# A nanobody against the C-terminal domain of beta-galactosidase

The target is the C-terminal domain of beta-galactosidase from Pediococcus pentosaceus: MDKYSLRDSQIPFENTDAHLSVQVRQDERQKYYFITNYTDNKQIALFKDSYTEMLSGNSLNGSTTLEPYQVIVATKD

The starting nanobody, numbered sequentially along its chain like the target, is: EVQLQESGGGLVQAGGSLRLSCAASGRTSSIYFYGWFRQAPGKEREFVAEIIWVVGSTYYADSVKGRFTISRDNAKNTVYLQMNSLKPEDTAVYYCAAKSPFSPEYNYWGQGTQVTVSS

A model of the two together, with the target as the first chain:
Amino acid sequence: MDKYSLRDSQIPFENTDAHLSVQVRQDERQKYYFITNYTDNKQIALFKDSYTEMLSGNSLNGSTTLEPYQVIVATKD
Amino acid sequence: EVQLQESGGGLVQAGGSLRLSCAASGRTSSIYFYGWFRQAPGKEREFVAEIIWVVGSTYYADSVKGRFTISRDNAKNTVYLQMNSLKPEDTAVYYCAAKSPFSPEYNYWGQGTQVTVSS
């Protein structure tokens, strides 16, 4: 049975200097990435791979804009 | 801005069951994570269970897997902890906690409810 620990710190976007925070949770099926823009400015996440935003169903690949104080929940496709 | 109120604690014999409730009120729309923690006398507070409200996923400490179940009722804005097959080692004050994804740690806490499991 394959389990992912909370200490798995793989970041789903390549531009790690962006003002975005990431928290991770993992169940038996997938990891959930909680990505927040904690600033007053738009931030861009350059996703490394294809992800899905769980609340909207939108695809997350390449350049994704997060509005100020936006939260997204990403899962890897 | 978020208030948490636990209930359901008490005295129970080993092997018994209890259900804890945590009613959340206030500005809960930003709260994505609800958890149960416990603290026994002389020990540090420890994680018990977590539910991610927005997706329904649940997580458990190894010591309670298979015996405890965290769940939610959206209409009542309430989180539950069903505790089965209770052991004396489960004796503790149980705390409900909450946080948004902007917080790295749980920052809203209830006052706690005592669970005592007699042998």

All structures and binding effects here are predicted by computation, and none is an experimental finding.

## Position 102 and the CDR2 loop

What does F102I do in the nanobody's CDR3? The modelled interaction gets much weaker. In the parent, the best design so far, Phe102 lies against the target's Thr36, Tyr38, Tyr69 and Val71. Isoleucine keeps only Thr36 and Tyr38, while the binder's Pro101 and Ser57 also lose packing. A broad, flat ring probably covers this patch in a way that a branched chain cannot.

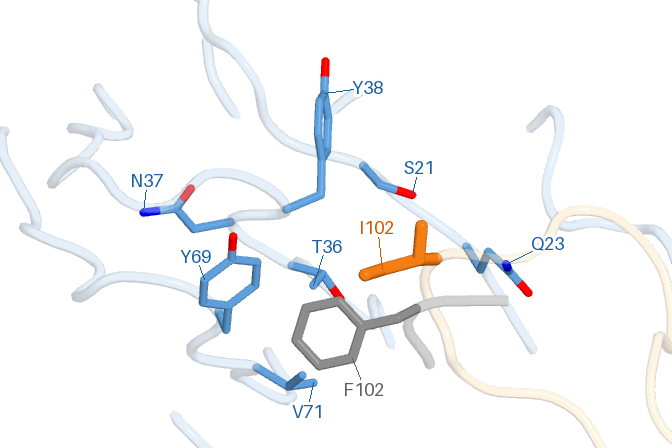
F102I near the target's Thr36, Tyr38, Tyr69 and Val71, with the old side chain gray, the new one orange and target residues blue. In every panel, a dashed line is a polar contact in that particular model; the text goes by what most predictions agree on, which may be fewer bonds.

How does V54G, in CDR2, compare with the parent? It makes the modelled interaction far weaker. The binder's Val54 rests on the target's Leu55, and the glycine mutant cannot be placed reliably on the target. Removing the side chain takes away a hydrophobic contact and may also loosen the loop.

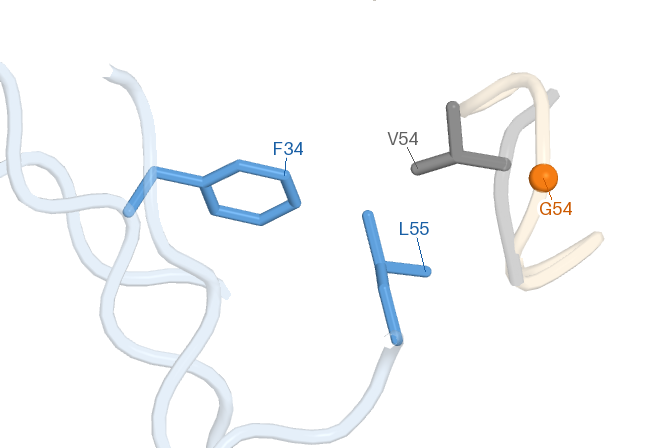
V54G beside the target's Phe34 and Leu55.

What follows from S57N, further along CDR2? Predicted binding weakens sharply. The binder's Ser57 hydrogen-bonds to the target's Asp27 and sits against the target's Tyr32. Asparagine stays against that tyrosine and hydrogen-bonds to it, but gives up Asp27. The short hydroxyl seems better placed for the carboxylate than the longer amide.

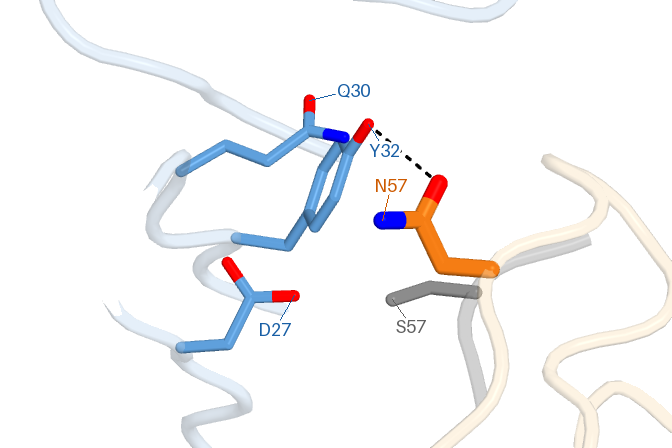
S57N with the target's Asp27, Gln30 and Tyr32.

How does the V54A mutant fare? Its modelled interaction is much weaker than the parent's, and its position on the target is uncertain. Alanine is less flexible than glycine, so a loose backbone is unlikely to be the whole story at this site. Valine's branched bulk against the target's Leu55 probably matters too.

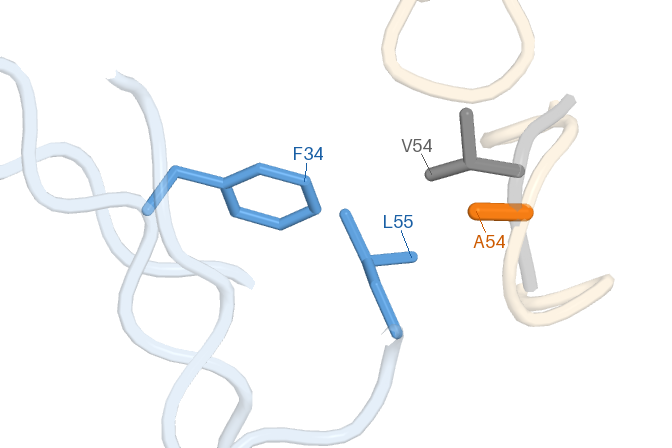
V54A next to the target's Phe34 and Leu55.

## The CDR3 loop

What is the effect of S103N in CDR3? The modelled interaction stays about the same, and the parent is retained. The binder's Ser103 hydrogen-bonds to the target's Gln23 through its backbone, which asparagine does equally. The binder's Pro101 loses its packing on the target's Thr36, at no evident cost in this mutant.

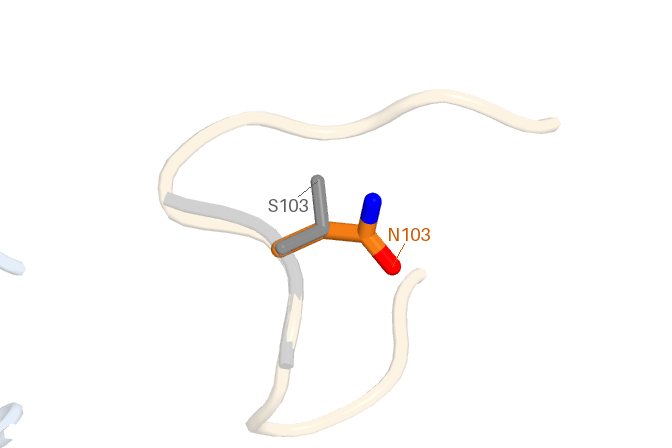
S103N, with no target residue near enough to be drawn.

And what about S103L at the same position? Here the modelled interaction gets weaker. The backbone bond to the target's Gln23 survives, so the contacts do not explain the loss. Leucine gains no partner, and a greasy side chain may suit this spot less well than a small polar one.

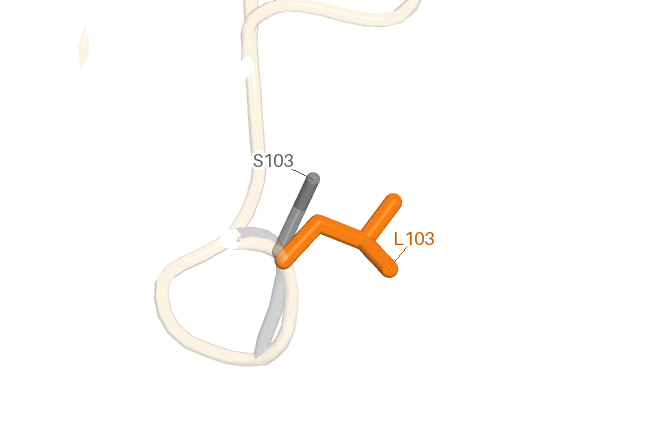
S103L, with no target residue within drawing range.

What happens with F102G? The modelled interaction becomes far weaker. Where phenylalanine covers the target's Thr36, Tyr38, Tyr69 and Val71, glycine only grazes Ser21 and Thr36. The binder's Tyr59 gains a hydrogen bond to the backbone of the target's Gln26, but Ser57, Tyr59 and Pro101 of the binder each lose some packing. The ring appears to help seat the wider interface.

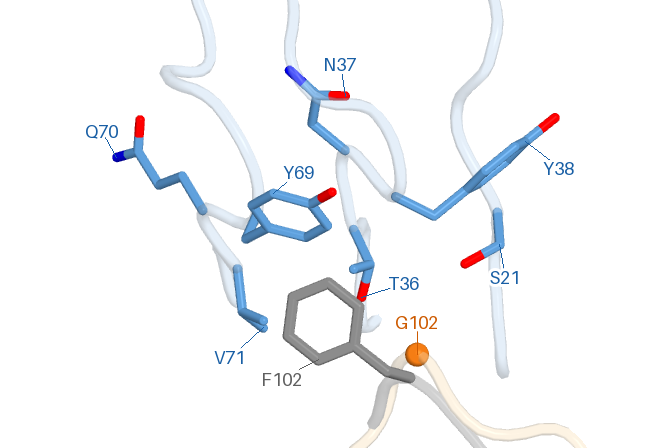
F102G among the target's Ser21, Thr36, Tyr38, Tyr69 and Val71.

## Around the target's Arg25 and Gln23

Where does Y59W, in CDR2, leave the design? It weakens the modelled interaction. The binder's Tyr59 lies along the target's Arg25, Gln26 and Asp27, whereas tryptophan touches only Arg25. The larger ring system may be awkward to fit against this stretch.

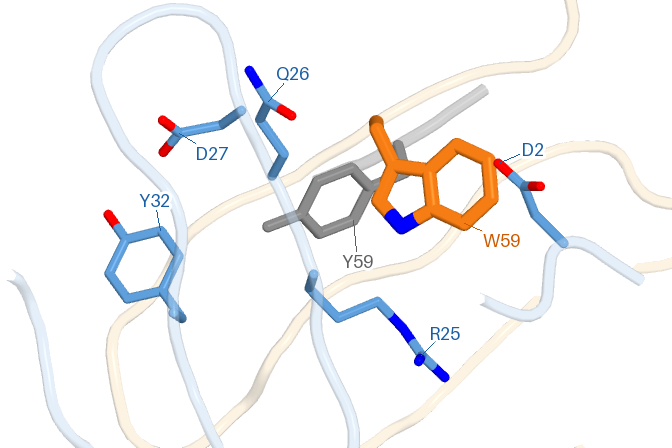
Y59W alongside the target's Arg25, Gln26 and Asp27.

What comes of E50Q, also in CDR2? Predicted binding is much weaker, with no dependable pose for the mutant. The binder's Glu50 packs against the target's Arg25 and forms a salt bridge with it. Glutamine has nearly the same shape but is neutral, which points to the negative charge as the important feature.

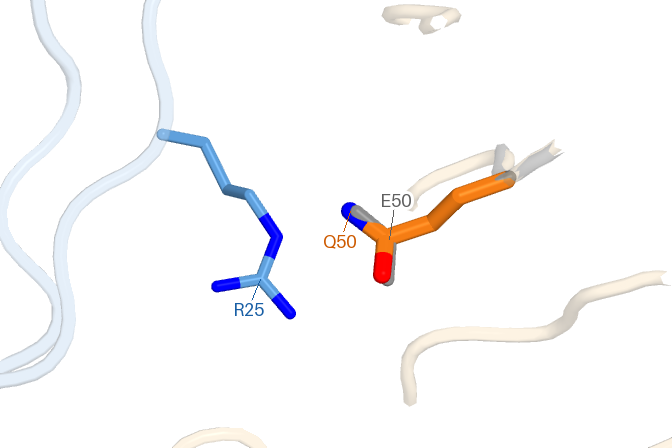
E50Q overlaid on the parent's pose, with the target's Arg25.

How does Y59I turn out? The modelled interaction gets stronger, and this mutant becomes the parent. Isoleucine keeps tyrosine's packing on the target's Arg25 but loses Gln26 and Asp27. Tryptophan keeps the same contact with the opposite result, so contacts alone do not explain the gain. A compact hydrophobic side chain may simply fit more comfortably beside the arginine's carbon chain.

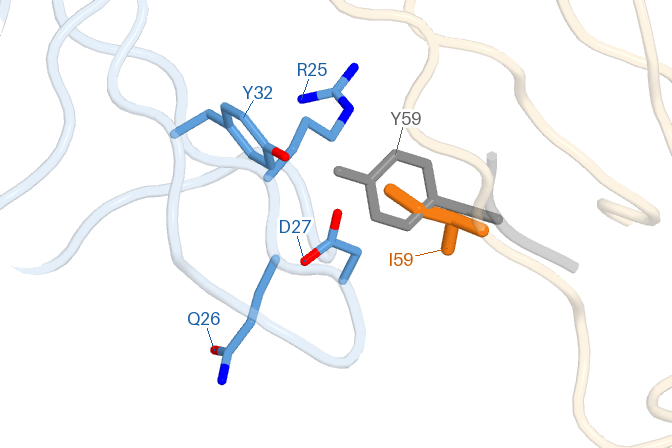
Y59I near the target's Arg25, Gln26, Asp27 and Tyr32.

What does S103G do to the parent, which now carries Ile59? The modelled interaction gets weaker, although the backbone still hydrogen-bonds to the target's Gln23. With contacts unchanged, any reason is tentative: glycine may make CDR3 too flexible. Together with the asparagine and leucine mutants, this suggests a preference for a small polar side chain.

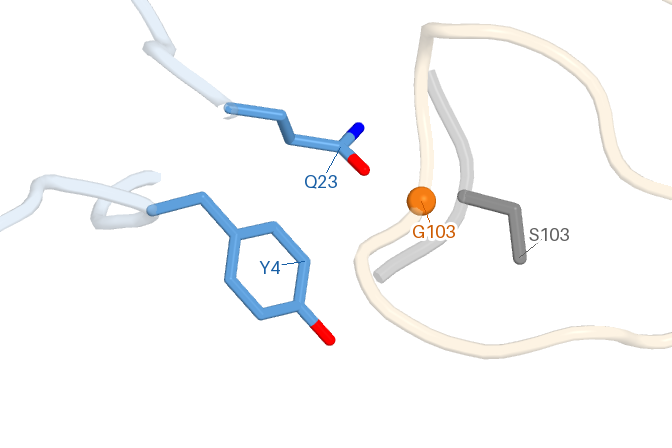
S103G with the target's Tyr4 and Gln23.

How does the binder respond to F33Q in CDR1? Its modelled interaction is far weaker, and no convincing placement emerges. The binder's Phe33 lies against the target's Arg25 and Phe34. An aromatic ring can pair well with both an arginine and another ring, and a flexible polar amide is probably a poor substitute.

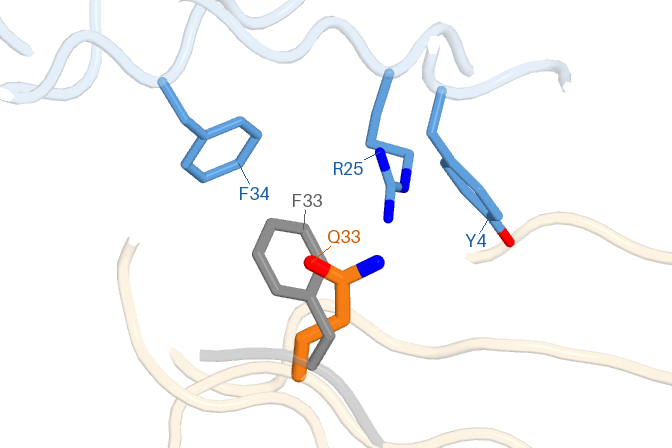
F33Q laid onto the parent's pose, with the target's Tyr4, Arg25 and Phe34.

What is the result of E50D? Predicted binding weakens. Aspartate retains the salt bridge to the target's Arg25 but no longer packs against it, and neither does the binder's Phe33. Among other shifts, the binder's Ser57 gains hydrogen bonds to Arg25, and the binder's Lys99 is no longer close to that like charge. Charge seems necessary at position 50 but not sufficient, with glutamate's extra length preserving the packing around the arginine.

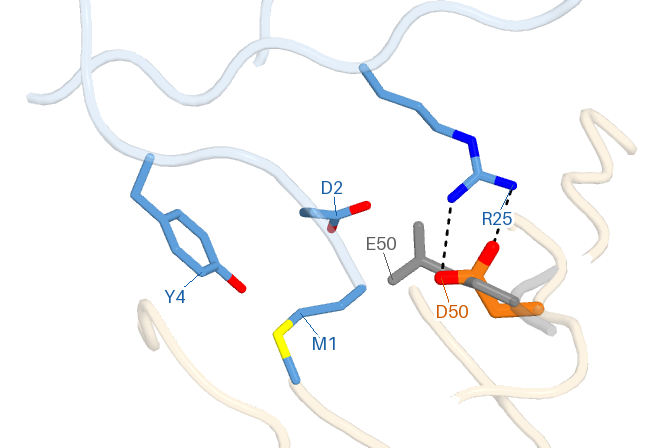
E50D near the target's Met1, Asp2, Tyr4 and Arg25.

## The target's Phe34 and its neighbours

What does Y32D bring about in the binder's CDR1? The modelled interaction gets much weaker, and the mutant has no trustworthy pose. The binder's Tyr32 rests on the target's Phe34 and Val71. Aspartate removes the ring and offers a charge to a nonpolar surface, and either could account for the loss.

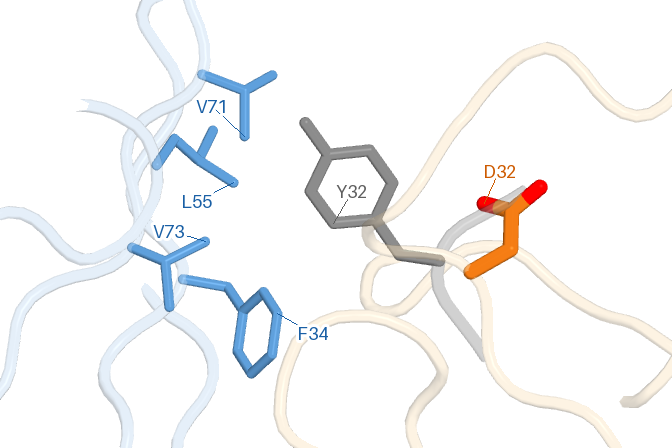
Y32D facing the target's Phe34, Leu55, Val71 and Val73.

How does V54E fare in CDR2? It leaves the modelled interaction far weaker. In the current parent, the binder's Val54 only brushes the target's Phe34 and Leu55. Glutamate actually packs against Leu55, though the binder's Pro101 loses the target's Thr36. A carboxylate is probably costly in these oily surroundings. Taken with glycine and alanine, this suggests that the site needs both some bulk and nonpolar character.

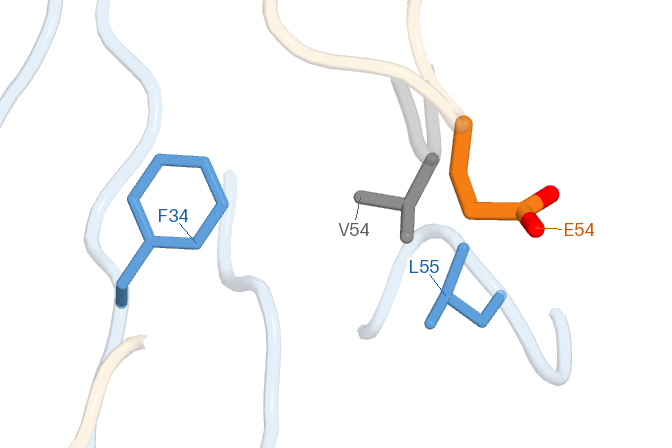
V54E beside the target's Phe34 and Leu55.

What difference does F33Y make? Predicted binding becomes much weaker, and the mutant cannot be positioned with confidence. Tyrosine adds only a hydroxyl to the ring that sits against the target's Arg25 and Phe34. There may be no room or partner for that group. Like glutamine, it brings polarity to a site that seems to prefer a plain hydrophobic ring.

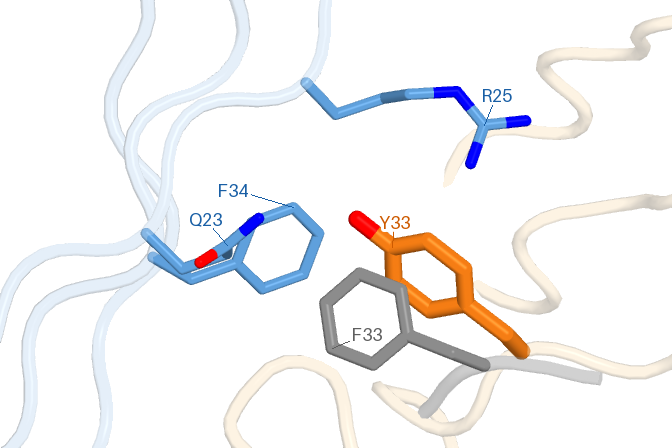
F33Y with the target's Gln23, Arg25 and Phe34.

## Positions 99, 59 and 102

What happens when K99Q is made in CDR3? The modelled interaction gets stronger, and the mutant takes over as parent. The binder's Lys99 hydrogen-bonds to the target's Gln23 but holds a positive charge close to the target's Arg25. Glutamine keeps the Gln23 bond and adds bonds to the target's Lys3 and Arg25. The gain likely comes from replacing repulsion with a neutral amide that can accept hydrogen bonds from basic groups. In CDR2, Val54 settles against the target's Leu55 while Val55 leaves the target's Met54.

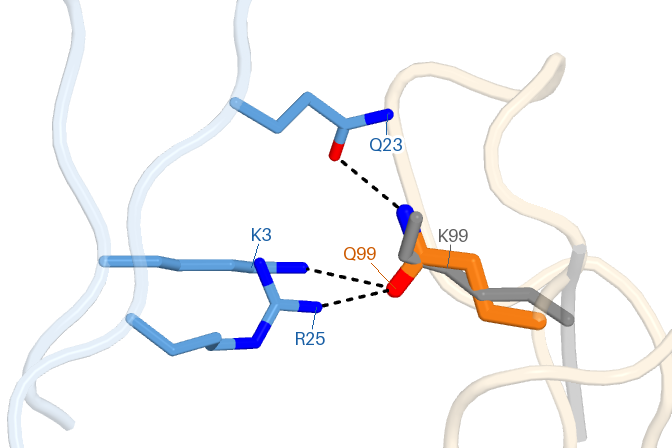
K99Q among the target's Lys3, Gln23 and Arg25.

How does I59D compare with this parent? The modelled interaction is weaker. Ile59, which now lies against the target's Arg25 and Gln26, gives way to an aspartate that forms a salt bridge with the target's Lys3. The binder's Glu50 also gains a hydrogen bond to the target's Tyr4. These polar links apparently do not repay the lost packing, consistent with a preference for a compact hydrophobic residue.

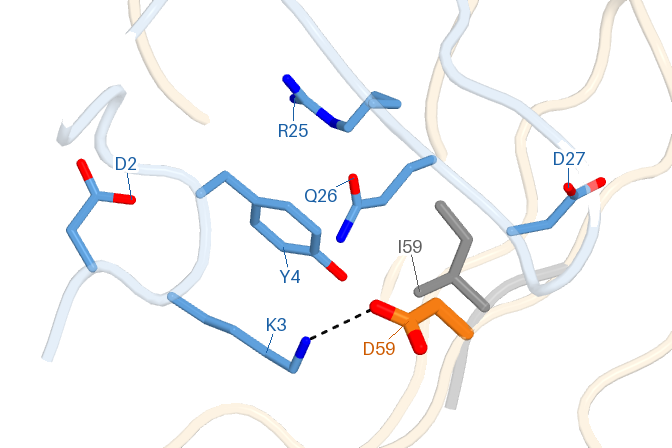
I59D near the target's Lys3, Tyr4, Arg25 and Gln26.

What does F102K do in CDR3? It makes the modelled interaction much weaker, so the parent stands. Lysine reaches the target's Tyr69 but loses phenylalanine's contacts with Thr36, Tyr38 and Val71, and the return of the binder's Val55 to the target's Met54 does not compensate. As with isoleucine and glycine, the likely cause is that the patch lacks a ring to cover it.

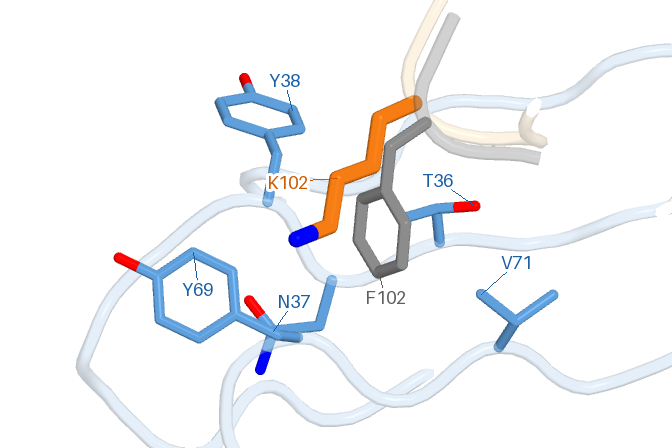
F102K with the target's Thr36, Tyr38, Tyr69 and Val71.

## The whole interface

The best design carries Y59I+K99Q, has a confidently modelled interface and is predicted to bind more strongly than the starting nanobody. Its sequence is: EVQLQESGGGLVQAGGSLRLSCAASGRTSSIYFYGWFRQAPGKEREFVAEIIWVVGSTIYADSVKGRFTISRDNAKNTVYLQMNSLKPEDTAVYYCAAQSPFSPEYNYWGQGTQVTVSS

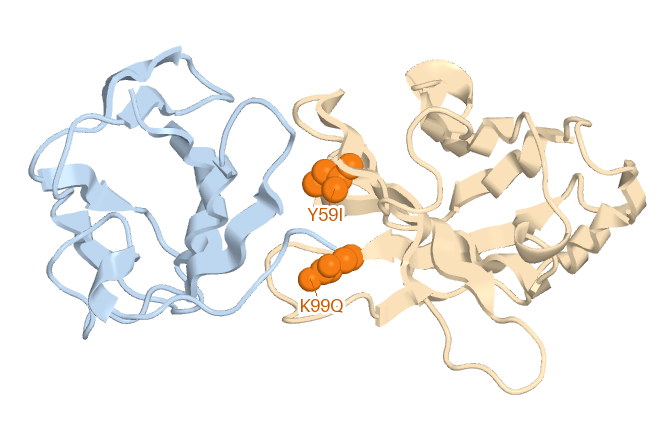
The final complex, with the target pale blue, the binder pale orange and the side chains changed by Y59I+K99Q as orange spheres.

Around the target's Arg25, the predictions favor a binder with the charge and reach of Glu50, the plain ring of Phe33, a compact hydrophobic Ile59 and a neutral, hydrogen-bonding Gln99. They disfavor a neutral or shorter residue at 50, polar groups at 33, a large ring or aspartate at 59, and a positive charge at 99.

On the target's more hydrophobic surface, they favor the binder's Phe102 across Thr36, Tyr38, Tyr69 and Val71, its Tyr32 against Phe34 and Val71, and its Val54 beside Leu55. The smaller or charged replacements tried at these positions all weaken predicted binding greatly.

At the remaining polar contacts, the predictions favor the binder's Ser57 for the target's Asp27, and serine or asparagine at 103, whose backbone meets the target's Gln23. Leucine and glycine are best avoided at 103. Across the interface, a new hydrogen bond or salt bridge is not expected to help when it displaces a well-fitted contact.